# Mutating an antibody Fv against a Weeksellaceae DUF7683 protein

The target is a DUF7683 domain-containing protein from Weeksellaceae.

Target sequence: MNTSKTIEVYKRDEENPNKTYNLEFIKDYDISNISIKELKSIIIPIDDDVNLFLMYTLNVFQLTKIQELSNVFFDIDDNKYIYMFSQYST

Starting Fv: VH: QVQLKESGPGLVAPSQSLSITCTVSGFSFIGSSFSWIRQPPGKGLEWLGVIWYDGGTHYNSAFLSRLSISKDNSKSQVFLKMNSLQTDDTAIYYCVREWNFVLLVWGAGTTVTVSS VL: DVLMTQTPLSLPVSLGDQASISCRSSQSYSSRRWDRFLEWYLQKPGQSPQLLIYKVSIRYSGVPDRFSGSGSGTDFTLKINRVEAEDLGLYYCFQSRRFPFTFGGGTKLEIK

Predicted complex (target, then binder):
Amino acid sequence: MNTSKTIEVYKRDEENPNKTYNLEFIKDYDISNISIKELKSIIIPIDDDVNLFLMYTLNVFQLTKIQELSNVFFDIDDNKYIYMFSQYST
Amino acid sequence: QVQLKESGPGLVAPSQSLSITCTVSGFSFIGSSFSWIRQPPGKGLEWLGVIWYDGGTHYNSAFLSRLSISKDNSKSQVFLKMNSLQTDDTAIYYCVREWNFVLLVWGAGTTVTVSS
Amino acid sequence: DVLMTQTPLSLPVSLGDQASISCRSSQSYSSRRWDRFLEWYLQKPGQSPQLLIYKVSIRYSGVPDRFSGSGSGTDFTLKINRVEAEDLGLYYCFQSRRFPFTFGGGTKLEIK
Repeated sequence: MNTSKTIEVYKRDEENPNKTYNLEFIKDYDISNISIKELKSIIIPIDDDVNLFLMYTLNVFQLTKIQELSNVFFDIDDNKYIYMFSQYST
Repeated sequence: QVQLKESGPGLVAPSQSLSITCTVSGFSFIGSSFSWIRQPPGKGLEWLGVIWYDGGTHYNSAFLSRLSISKDNSKSQVFLKMNSLQTDDTAIYYCVREWNFVLLVWGAGTTVTVSS
Repeated sequence: DVLMTQTPLSLPVSLGDQASISCRSSQSYSSRRWDRFLEWYLQKPGQSPQLLIYKVSIRYSGVPDRFSGSGSGTDFTLKINRVEAEDLGLYYCFQSRRFPFTFGGGTKLEIK
């Protein structure tokens, strides 16, 4: 299966900052130039999701490492935004 | 292996309260979120609410006034409490591990019968 | 609330048939981001539901490739190529985009 790999940016809920549901989508970044193997050094798969097909919420450390690997500049503001790794069929 | 096991009272009289305990094993409890879902006899599935990994909750508005979800990280347990039971609250109640918009792993469910 | 309408309610088949189950949401969303909030679950007789498909079209680990999901907007489809006995049971679509999260009414896949 061919997929694109993205970092999606969502606005934090003001009343519930750690909520990951029903968030306003802001933008995404294409990081398809990084392999899943490289990403697994940063993102630990939940259960048996060895290909990272589920969505993963990222912390600032993971974002910084992915930024370095991908050479894609992220506008990082952890107080305002939640960042999620996701894959989509192409 | 990941397991969720619900334990409840079985039979409850109308107007009384329901308490169900979900005991979790086989994965990190503290980083996990959980939903409660029920299935009345011969009917479809109904989402009741969620507790996120940080303890925040959101409840289905149909149950908001009488539903409470909590957890105990030290015991790896999630709790459902529902007040003012009526006979149409008879159902199988499921504890479900949630991960970012997906209901990954379902417990076996526990049957609760509300009967006078 | 987002209403998820499944058709048919009952789908009798012979083993080896192709099966198709429809799910329609009461709200249309203009963004592709909505497809990541649509899942399919199978409840085999006497068992709890289990995840089959998430993000409209992605099979969960261990789900056979005879299952496929598709759709966009308000219309979504689960297809089973060559139904096997282990595929019989209740199928539910599910949306987790807006609270309360809602299931479709279910489709019973059963032998003719």

Every structure and binding outcome here comes from prediction, and none has been measured.

## Trial 1: HC D54Y + HC R97K

The antibody's heavy chain (HC) and light chain (LC) are each numbered sequentially. HC Asp54 in CDR-H2 becomes tyrosine, and HC Arg97 in CDR-H3 becomes lysine. Their original contacts are unknown, because the starting Fv cannot be placed reliably on the target.

Predicted affinity falls, and the variant's placement is also too uncertain to show why. The starting Fv remains the parent, the best design so far, on which each trial builds.

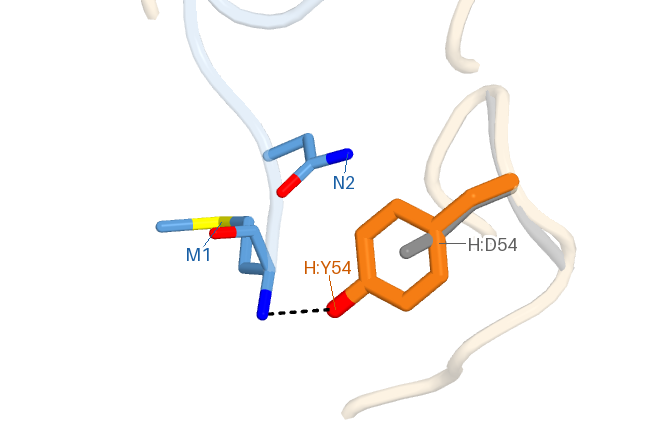
HC D54Y near target Met1 and Asn2, with the parent overlaid on the variant's pose, the old side chain gray, the new one orange and target residues blue. These views use one predicted model apiece and draw its polar contacts as dashes; only those that persist from model to model count as bonds in the text.

## Trial 2: HC R97L

HC Arg97, its partners unknown, changes alone to hydrophobic leucine. The mutation is predicted to destabilize the complex. No dependable pose emerges, but arginine's charge or reach may matter.

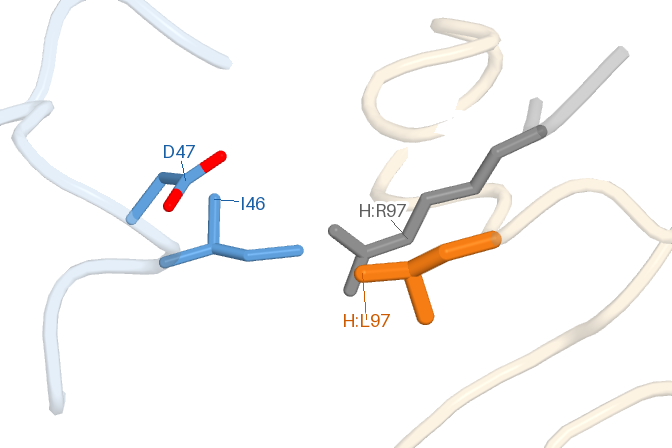
HC R97L with target Ile46 and Asp47.

## Trial 3: HC R97N

The same arginine becomes asparagine, which is short, polar and neutral. By the model, this variant is less likely to bind. There are no trustworthy contacts to read, though polarity alone appears not to replace arginine.

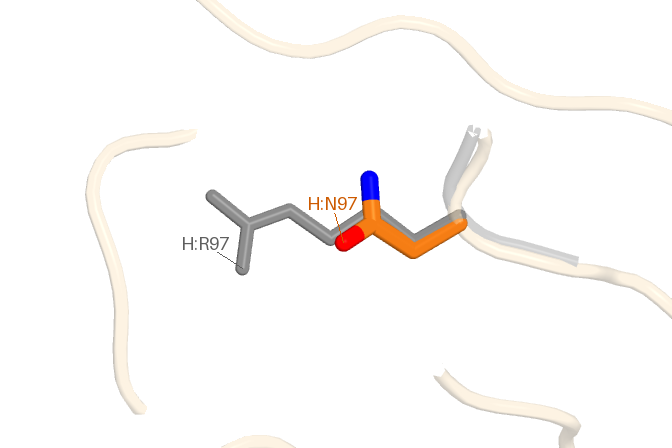
HC R97N, with the parent overlaid on the variant's pose and no target residue near enough to draw.

## Trial 4: HC D54G + HC R97K

Glycine replaces HC Asp54 and lysine replaces HC Arg97, neither of which has known contacts. Predicted affinity drops, and the pose stays unresolved. Both lysine variants carry a second mutation, so lysine's own effect is unknown.

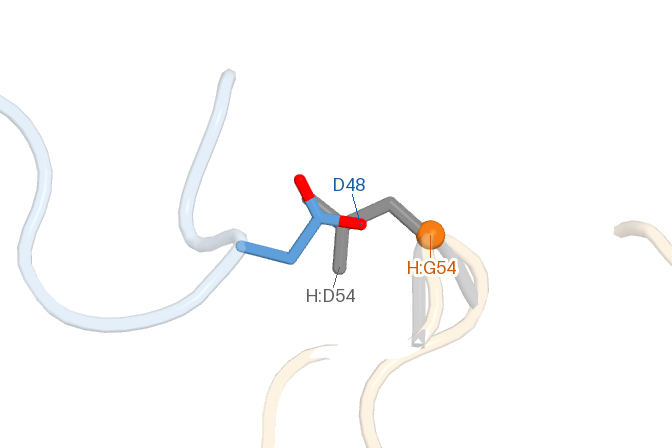
HC D54G near target Asp48, with the parent overlaid on the variant's pose.

## Trial 5: HC F27Y

HC Phe27 in CDR-H1, also without known partners, gains a hydroxyl group. Predicted affinity is essentially unchanged. The placement remains uncertain, and the parent is kept.

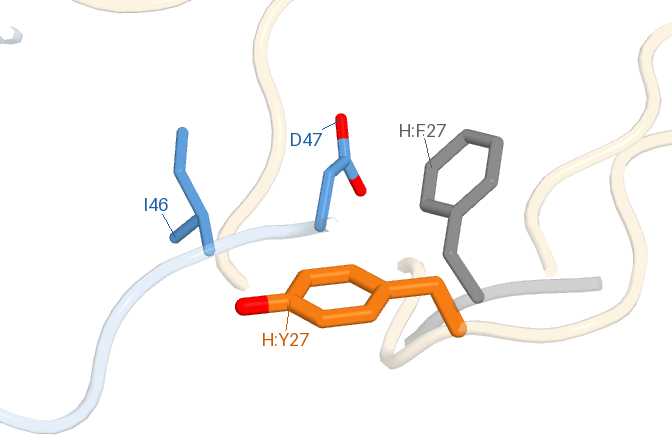
HC F27Y with target Ile46 and Asp47.

## Trial 6: HC R97E + LC R33V

Glutamate reverses the charge of HC Arg97, and valine replaces LC Arg33 in CDR-L1. Neither arginine can yet be assigned contacts.

The pair is predicted to destabilize the complex, with no reliable pose to explain it. Every variant lacking HC Arg97 has fared worse, which suggests a preference for arginine there.

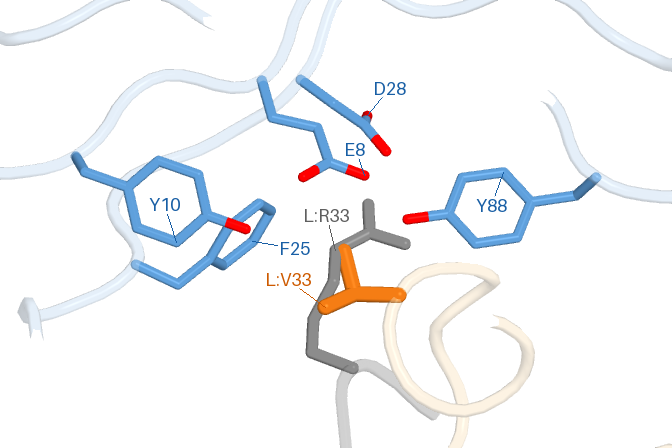
LC R33V with target Glu8, Tyr10, Phe25, Asp28 and Tyr88.

## Trial 7: HC N100K

HC Asn100 in CDR-H3, whose contacts are undefined, becomes the longer, positively charged lysine.

Predicted affinity rises sharply, and the Fv now takes a definite pose. HC Lys100 lies against target Met55 and hydrogen-bonds to target Thr57. Lysine plausibly suits this spot because its hydrocarbon stem can cover methionine while its amine reaches a polar partner. This variant becomes the parent.

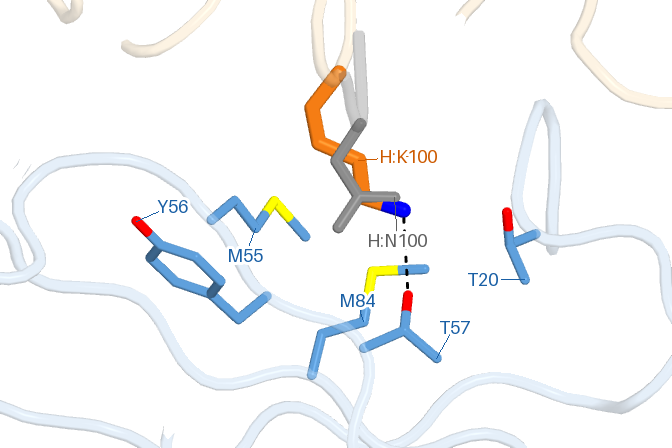
HC N100K with target Thr20, Met55, Tyr56, Thr57 and Met84.

## Trial 8: HC G31I + HC K100G + LC R32H

HC Gly31 in CDR-H1 has no lasting target contact, while HC Lys100 engages target Met55 and Thr57. LC Arg32 in CDR-L1 hydrogen-bonds to target Ser4 and rests on Tyr88.

By the model, the triple mutant is far less likely to bind. HC Ile31 finds no partner, HC Gly100 only grazes target Met55, and LC His32 brushes target Asp28. HC Tyr53 and Asp54 leave target Tyr21, although LC Tyr54 gains a hydrogen bond to the target's Phe53 backbone. Given trial 7, losing the lysine is the likeliest cause, but it is not isolated here.

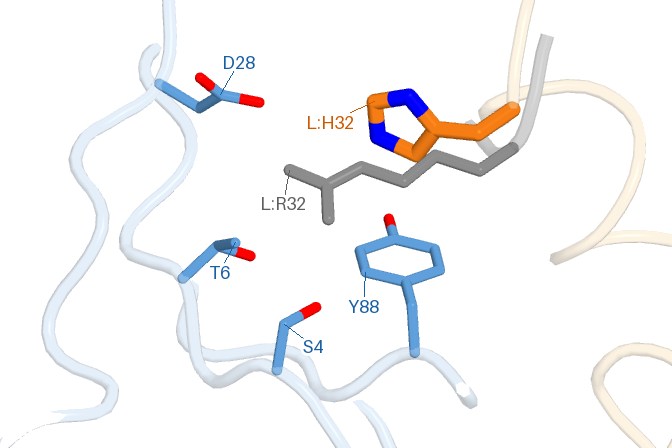
LC R32H with target Ser4, Thr6, Asp28 and Tyr88.

## Trial 9: HC W99V + LC R33L

HC Trp99 in CDR-H3 nestles among target Ile46, Leu54 and Tyr56 and hydrogen-bonds to the Met55 backbone. LC Arg33 lies against target Phe25.

These mutations are predicted to destabilize the complex severely. HC Val99 reaches only target Ile46, LC Leu33 shifts to target Tyr88, and HC Leu104 loses target Leu54. Valine has neither tryptophan's broad ring nor its side-chain hydrogen-bond donor, so it probably leaves this hydrophobic patch poorly covered. The LC mutation may also contribute.

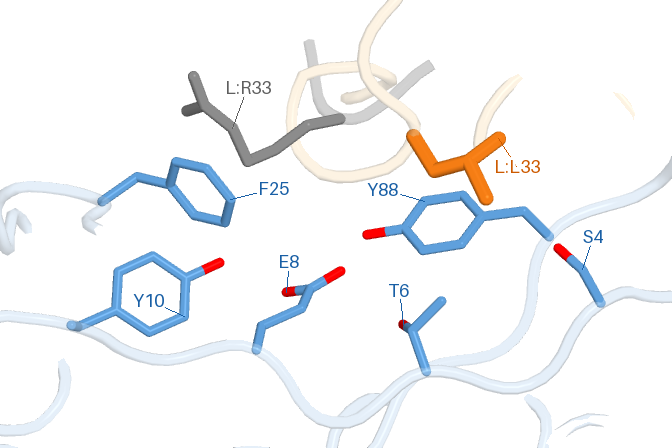
LC R33L with target Glu8, Tyr10, Phe25 and Tyr88 among the residues drawn.

## Trial 10: HC D54H + LC R32L + LC R59P

HC Asp54 hydrogen-bonds to target Asn16 and Tyr21 and leans on the latter. LC Arg32 meets target Ser4 and Tyr88, while LC Arg59 in CDR-L2 just skims target Met1.

Predicted affinity falls steeply, and the Fv can no longer be placed with confidence. Lost hydrogen bonds or a proline-distorted loop could be responsible, but no contacts are available to decide.

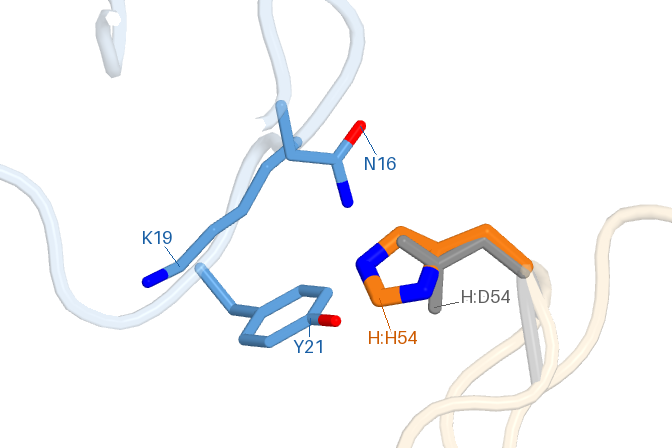
HC D54H overlaid on the parent's pose, with target Asn16, Lys19 and Tyr21.

## Trial 11: HC Y53S + LC R32Y

HC Tyr53 in CDR-H2 sits against target Tyr21 and hydrogen-bonds to the Asn18 and Thr20 backbones and the Thr20 side chain. LC Arg32 still contacts target Ser4 and Tyr88.

Binding becomes much less likely in the model. HC Ser53 makes no stable contact, and HC Asp54 lets go of target Tyr21. LC Tyr32 settles on target Phe25. New links from LC Arg33, Tyr54 and Phe99 to target Asp28, Phe53 and Tyr21, respectively, do not compensate. Serine may be too short to hold CDR-H2 against the target loop, though either mutation could be at fault.

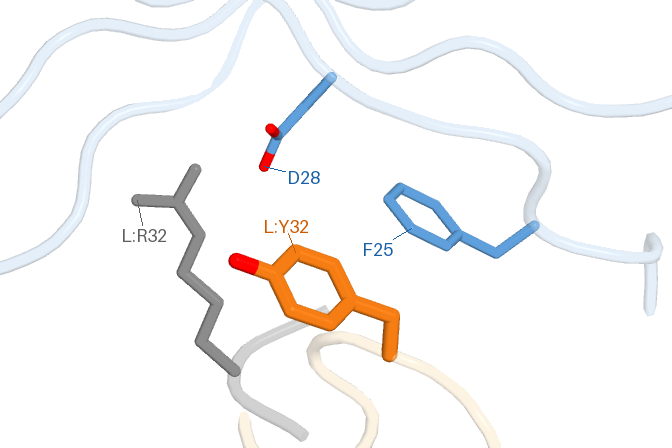
LC R32Y near target Phe25 and Asp28, with the parent overlaid on the variant's pose.

## Trial 12: HC D54E + LC W34E

HC Asp54, the partner of target Asn16 and Tyr21, grows by a methylene. LC Trp34 in CDR-L1, which has no persistent target contact, also becomes glutamate.

Together they are predicted to stabilize the complex, and both enter the parent. HC Glu54 now rests on target Asn18, LC Glu34 stays off the target, and LC Phe99 gains contact with target Tyr21. HC Tyr53 loses its hydrogen bonds to target Asn18 and Thr20, so those appear dispensable. The contacts do not clearly explain the gain or assign it to either mutation.

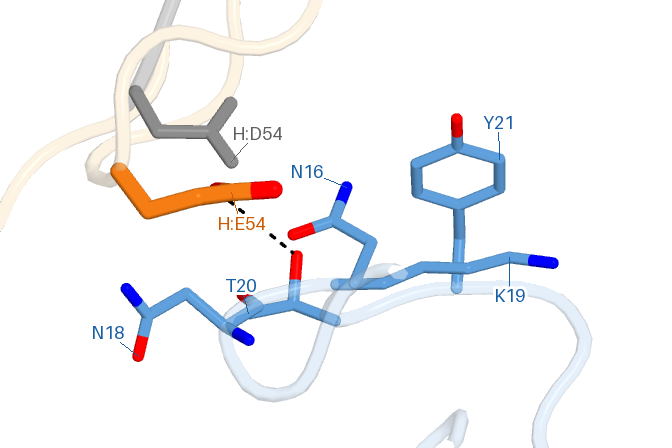
HC D54E with target Asn16, Asn18, Lys19, Thr20 and Tyr21.

## Trial 13: HC V102T + LC Y29F + LC R36H

Neither HC Val102 nor LC Tyr29 consistently touches the target. LC Arg36 in CDR-L1 forms a salt bridge with target Glu8, hydrogen-bonds to Tyr10, Ser86 and Tyr88, and lies against Met55 and Tyr88.

A large fall in predicted affinity follows. LC His36 keeps only target Met55, which LC Lys55 loses, while HC Thr102 and LC Phe29 stay off the target. The lost polar network is a possible cause, but the other mutations could alter loop shape.

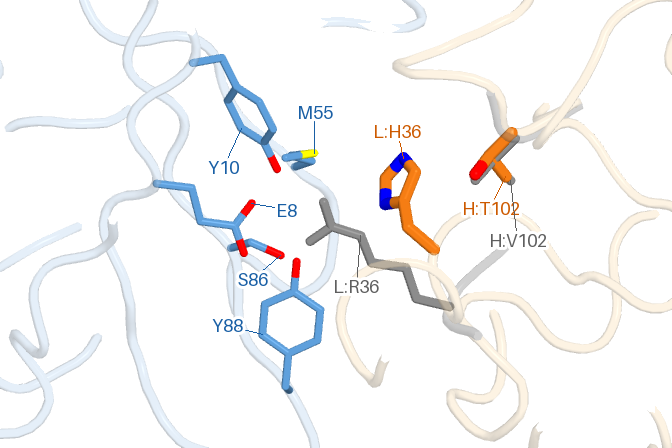
LC R36H + HC V102T with target Glu8, Tyr10, Met55, Ser86 and Tyr88.

## Trial 14: HC W52Q + LC R36A

HC Trp52 in CDR-H2 rests on target Tyr21, and LC Arg36 holds the network around target Glu8 and Tyr88.

The model finds this variant about as likely to bind as the parent, which is retained. HC Gln52 keeps target Tyr21 and adds a hydrogen bond to Thr20. LC Ala36 touches only target Tyr88, and LC Lys55 again loses target Met55. Either the arginine's network matters less than it appears to, or glutamine offsets its loss.

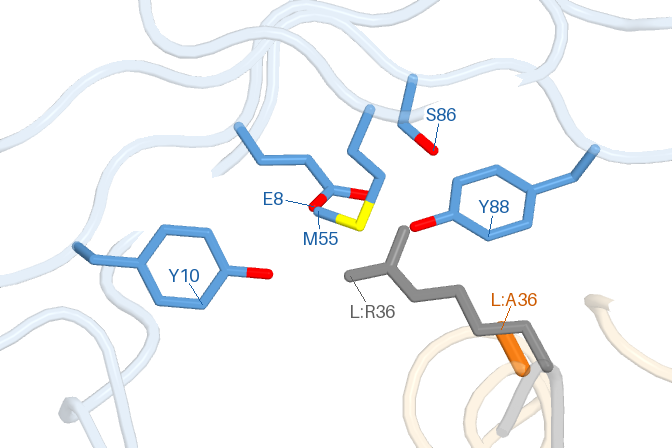
LC R36A with target Glu8, Tyr10, Met55, Ser86 and Tyr88.

## Trial 15: HC G56L + LC R36H

HC Gly56 in CDR-H2, with no regular target partner, becomes leucine. Histidine replaces LC Arg36, the salt-bridge partner of target Glu8.

The combination is predicted to destabilize the complex strongly. HC Leu56 reaches target Asn16, and LC Ser57 hydrogen-bonds to target Ser89. LC His36 touches target Met55 and Tyr88 but makes none of arginine's polar bonds. Since the alanine variant holds level, histidine may fit poorly here, or the accompanying mutations may make the difference.

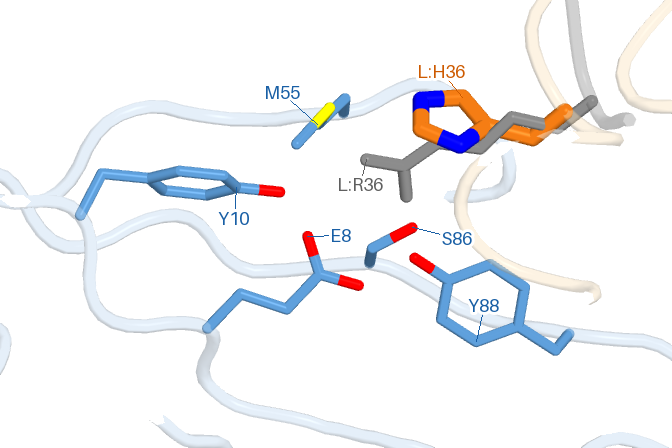
LC R36H with target Glu8, Tyr10, Met55, Ser86 and Tyr88.

## Trial 16: HC S28D + LC R32H + LC L38F

HC Ser28 in CDR-H1 and LC Leu38 in CDR-L1 make no sustained target contact. In the current parent, LC Arg32 rests on target Tyr88.

Predicted affinity rises, and all three mutations are kept. LC His32 stays on target Tyr88 and hydrogen-bonds to the Ser89 backbone. LC Ser57 also bonds to target Ser89, while LC Arg36 loses its salt bridge to target Glu8. HC Asp28 and LC Phe38 remain off the target.

Histidine's compact polar ring may suit this strand. However, it also appears in trial 8's unfavorable combination, so any benefit may depend on context, and indirect effects of its companions cannot be excluded.

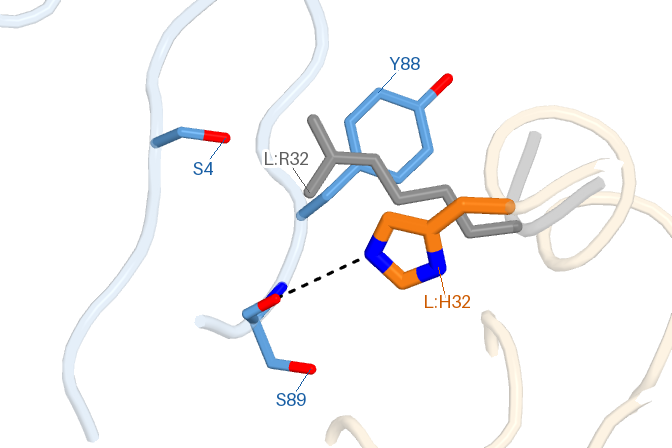
LC R32H with target Ser4, Tyr88 and Ser89.

## The resulting design

The best design is that of trial 16, carrying HC S28D + HC D54E + HC N100K + LC R32H + LC W34E + LC L38F. Its interface is modelled with confidence, and its predicted affinity is far above that of the starting Fv.

Final Fv: VH: QVQLKESGPGLVAPSQSLSITCTVSGFDFIGSSFSWIRQPPGKGLEWLGVIWYEGGTHYNSAFLSRLSISKDNSKSQVFLKMNSLQTDDTAIYYCVREWKFVLLVWGAGTTVTVSS VL: DVLMTQTPLSLPVSLGDQASISCRSSQSYSSHREDRFFEWYLQKPGQSPQLLIYKVSIRYSGVPDRFSGSGSGTDFTLKINRVEAEDLGLYYCFQSRRFPFTFGGGTKLEIK

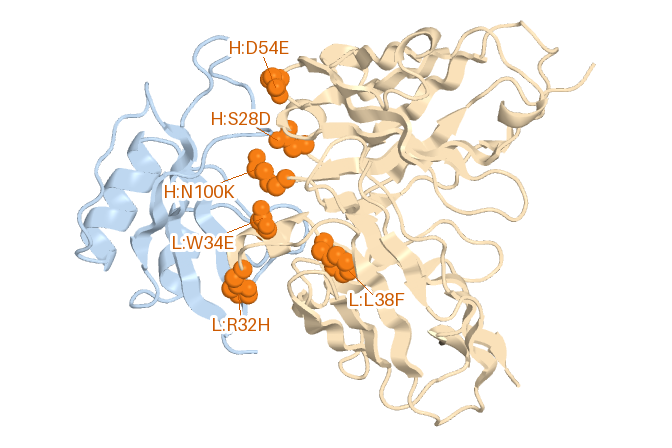
The final complex, with the target pale blue, the Fv pale orange and side chains that differ from the start as orange spheres.

## What this target wants from a binder

The predictions favor a CDR-H3 that covers the target between Ile46 and Thr57. The clearest evidence is for HC Lys100, whose long, amine-tipped side chain spans target Met55 and Thr57. Beside it, the large aromatic HC Trp99 covers target Ile46, Leu54 and Tyr56. HC Arg97 forms a salt bridge with target Asp47 in the final model, which may explain the early losses, with reach perhaps mattering as well as charge.

Around this core, the favored design gathers aromatic HC Trp52, HC Phe101 and LC Phe99 on target Tyr21, and sets HC Tyr53 and acidic HC Glu54 against target Thr20 and Asn18. LC Tyr54 and Ile58 cover target Phe53, while polar LC His32, Lys55 and Ser57 hydrogen-bond along the target strand from Ser86 to Ser89.

The predictions argue against replacing HC Arg97. With less certainty, since these changes come only in combinations, they disfavor small residues at HC 53, 99 and 100, non-acidic residues at HC 54, and histidine at LC 36.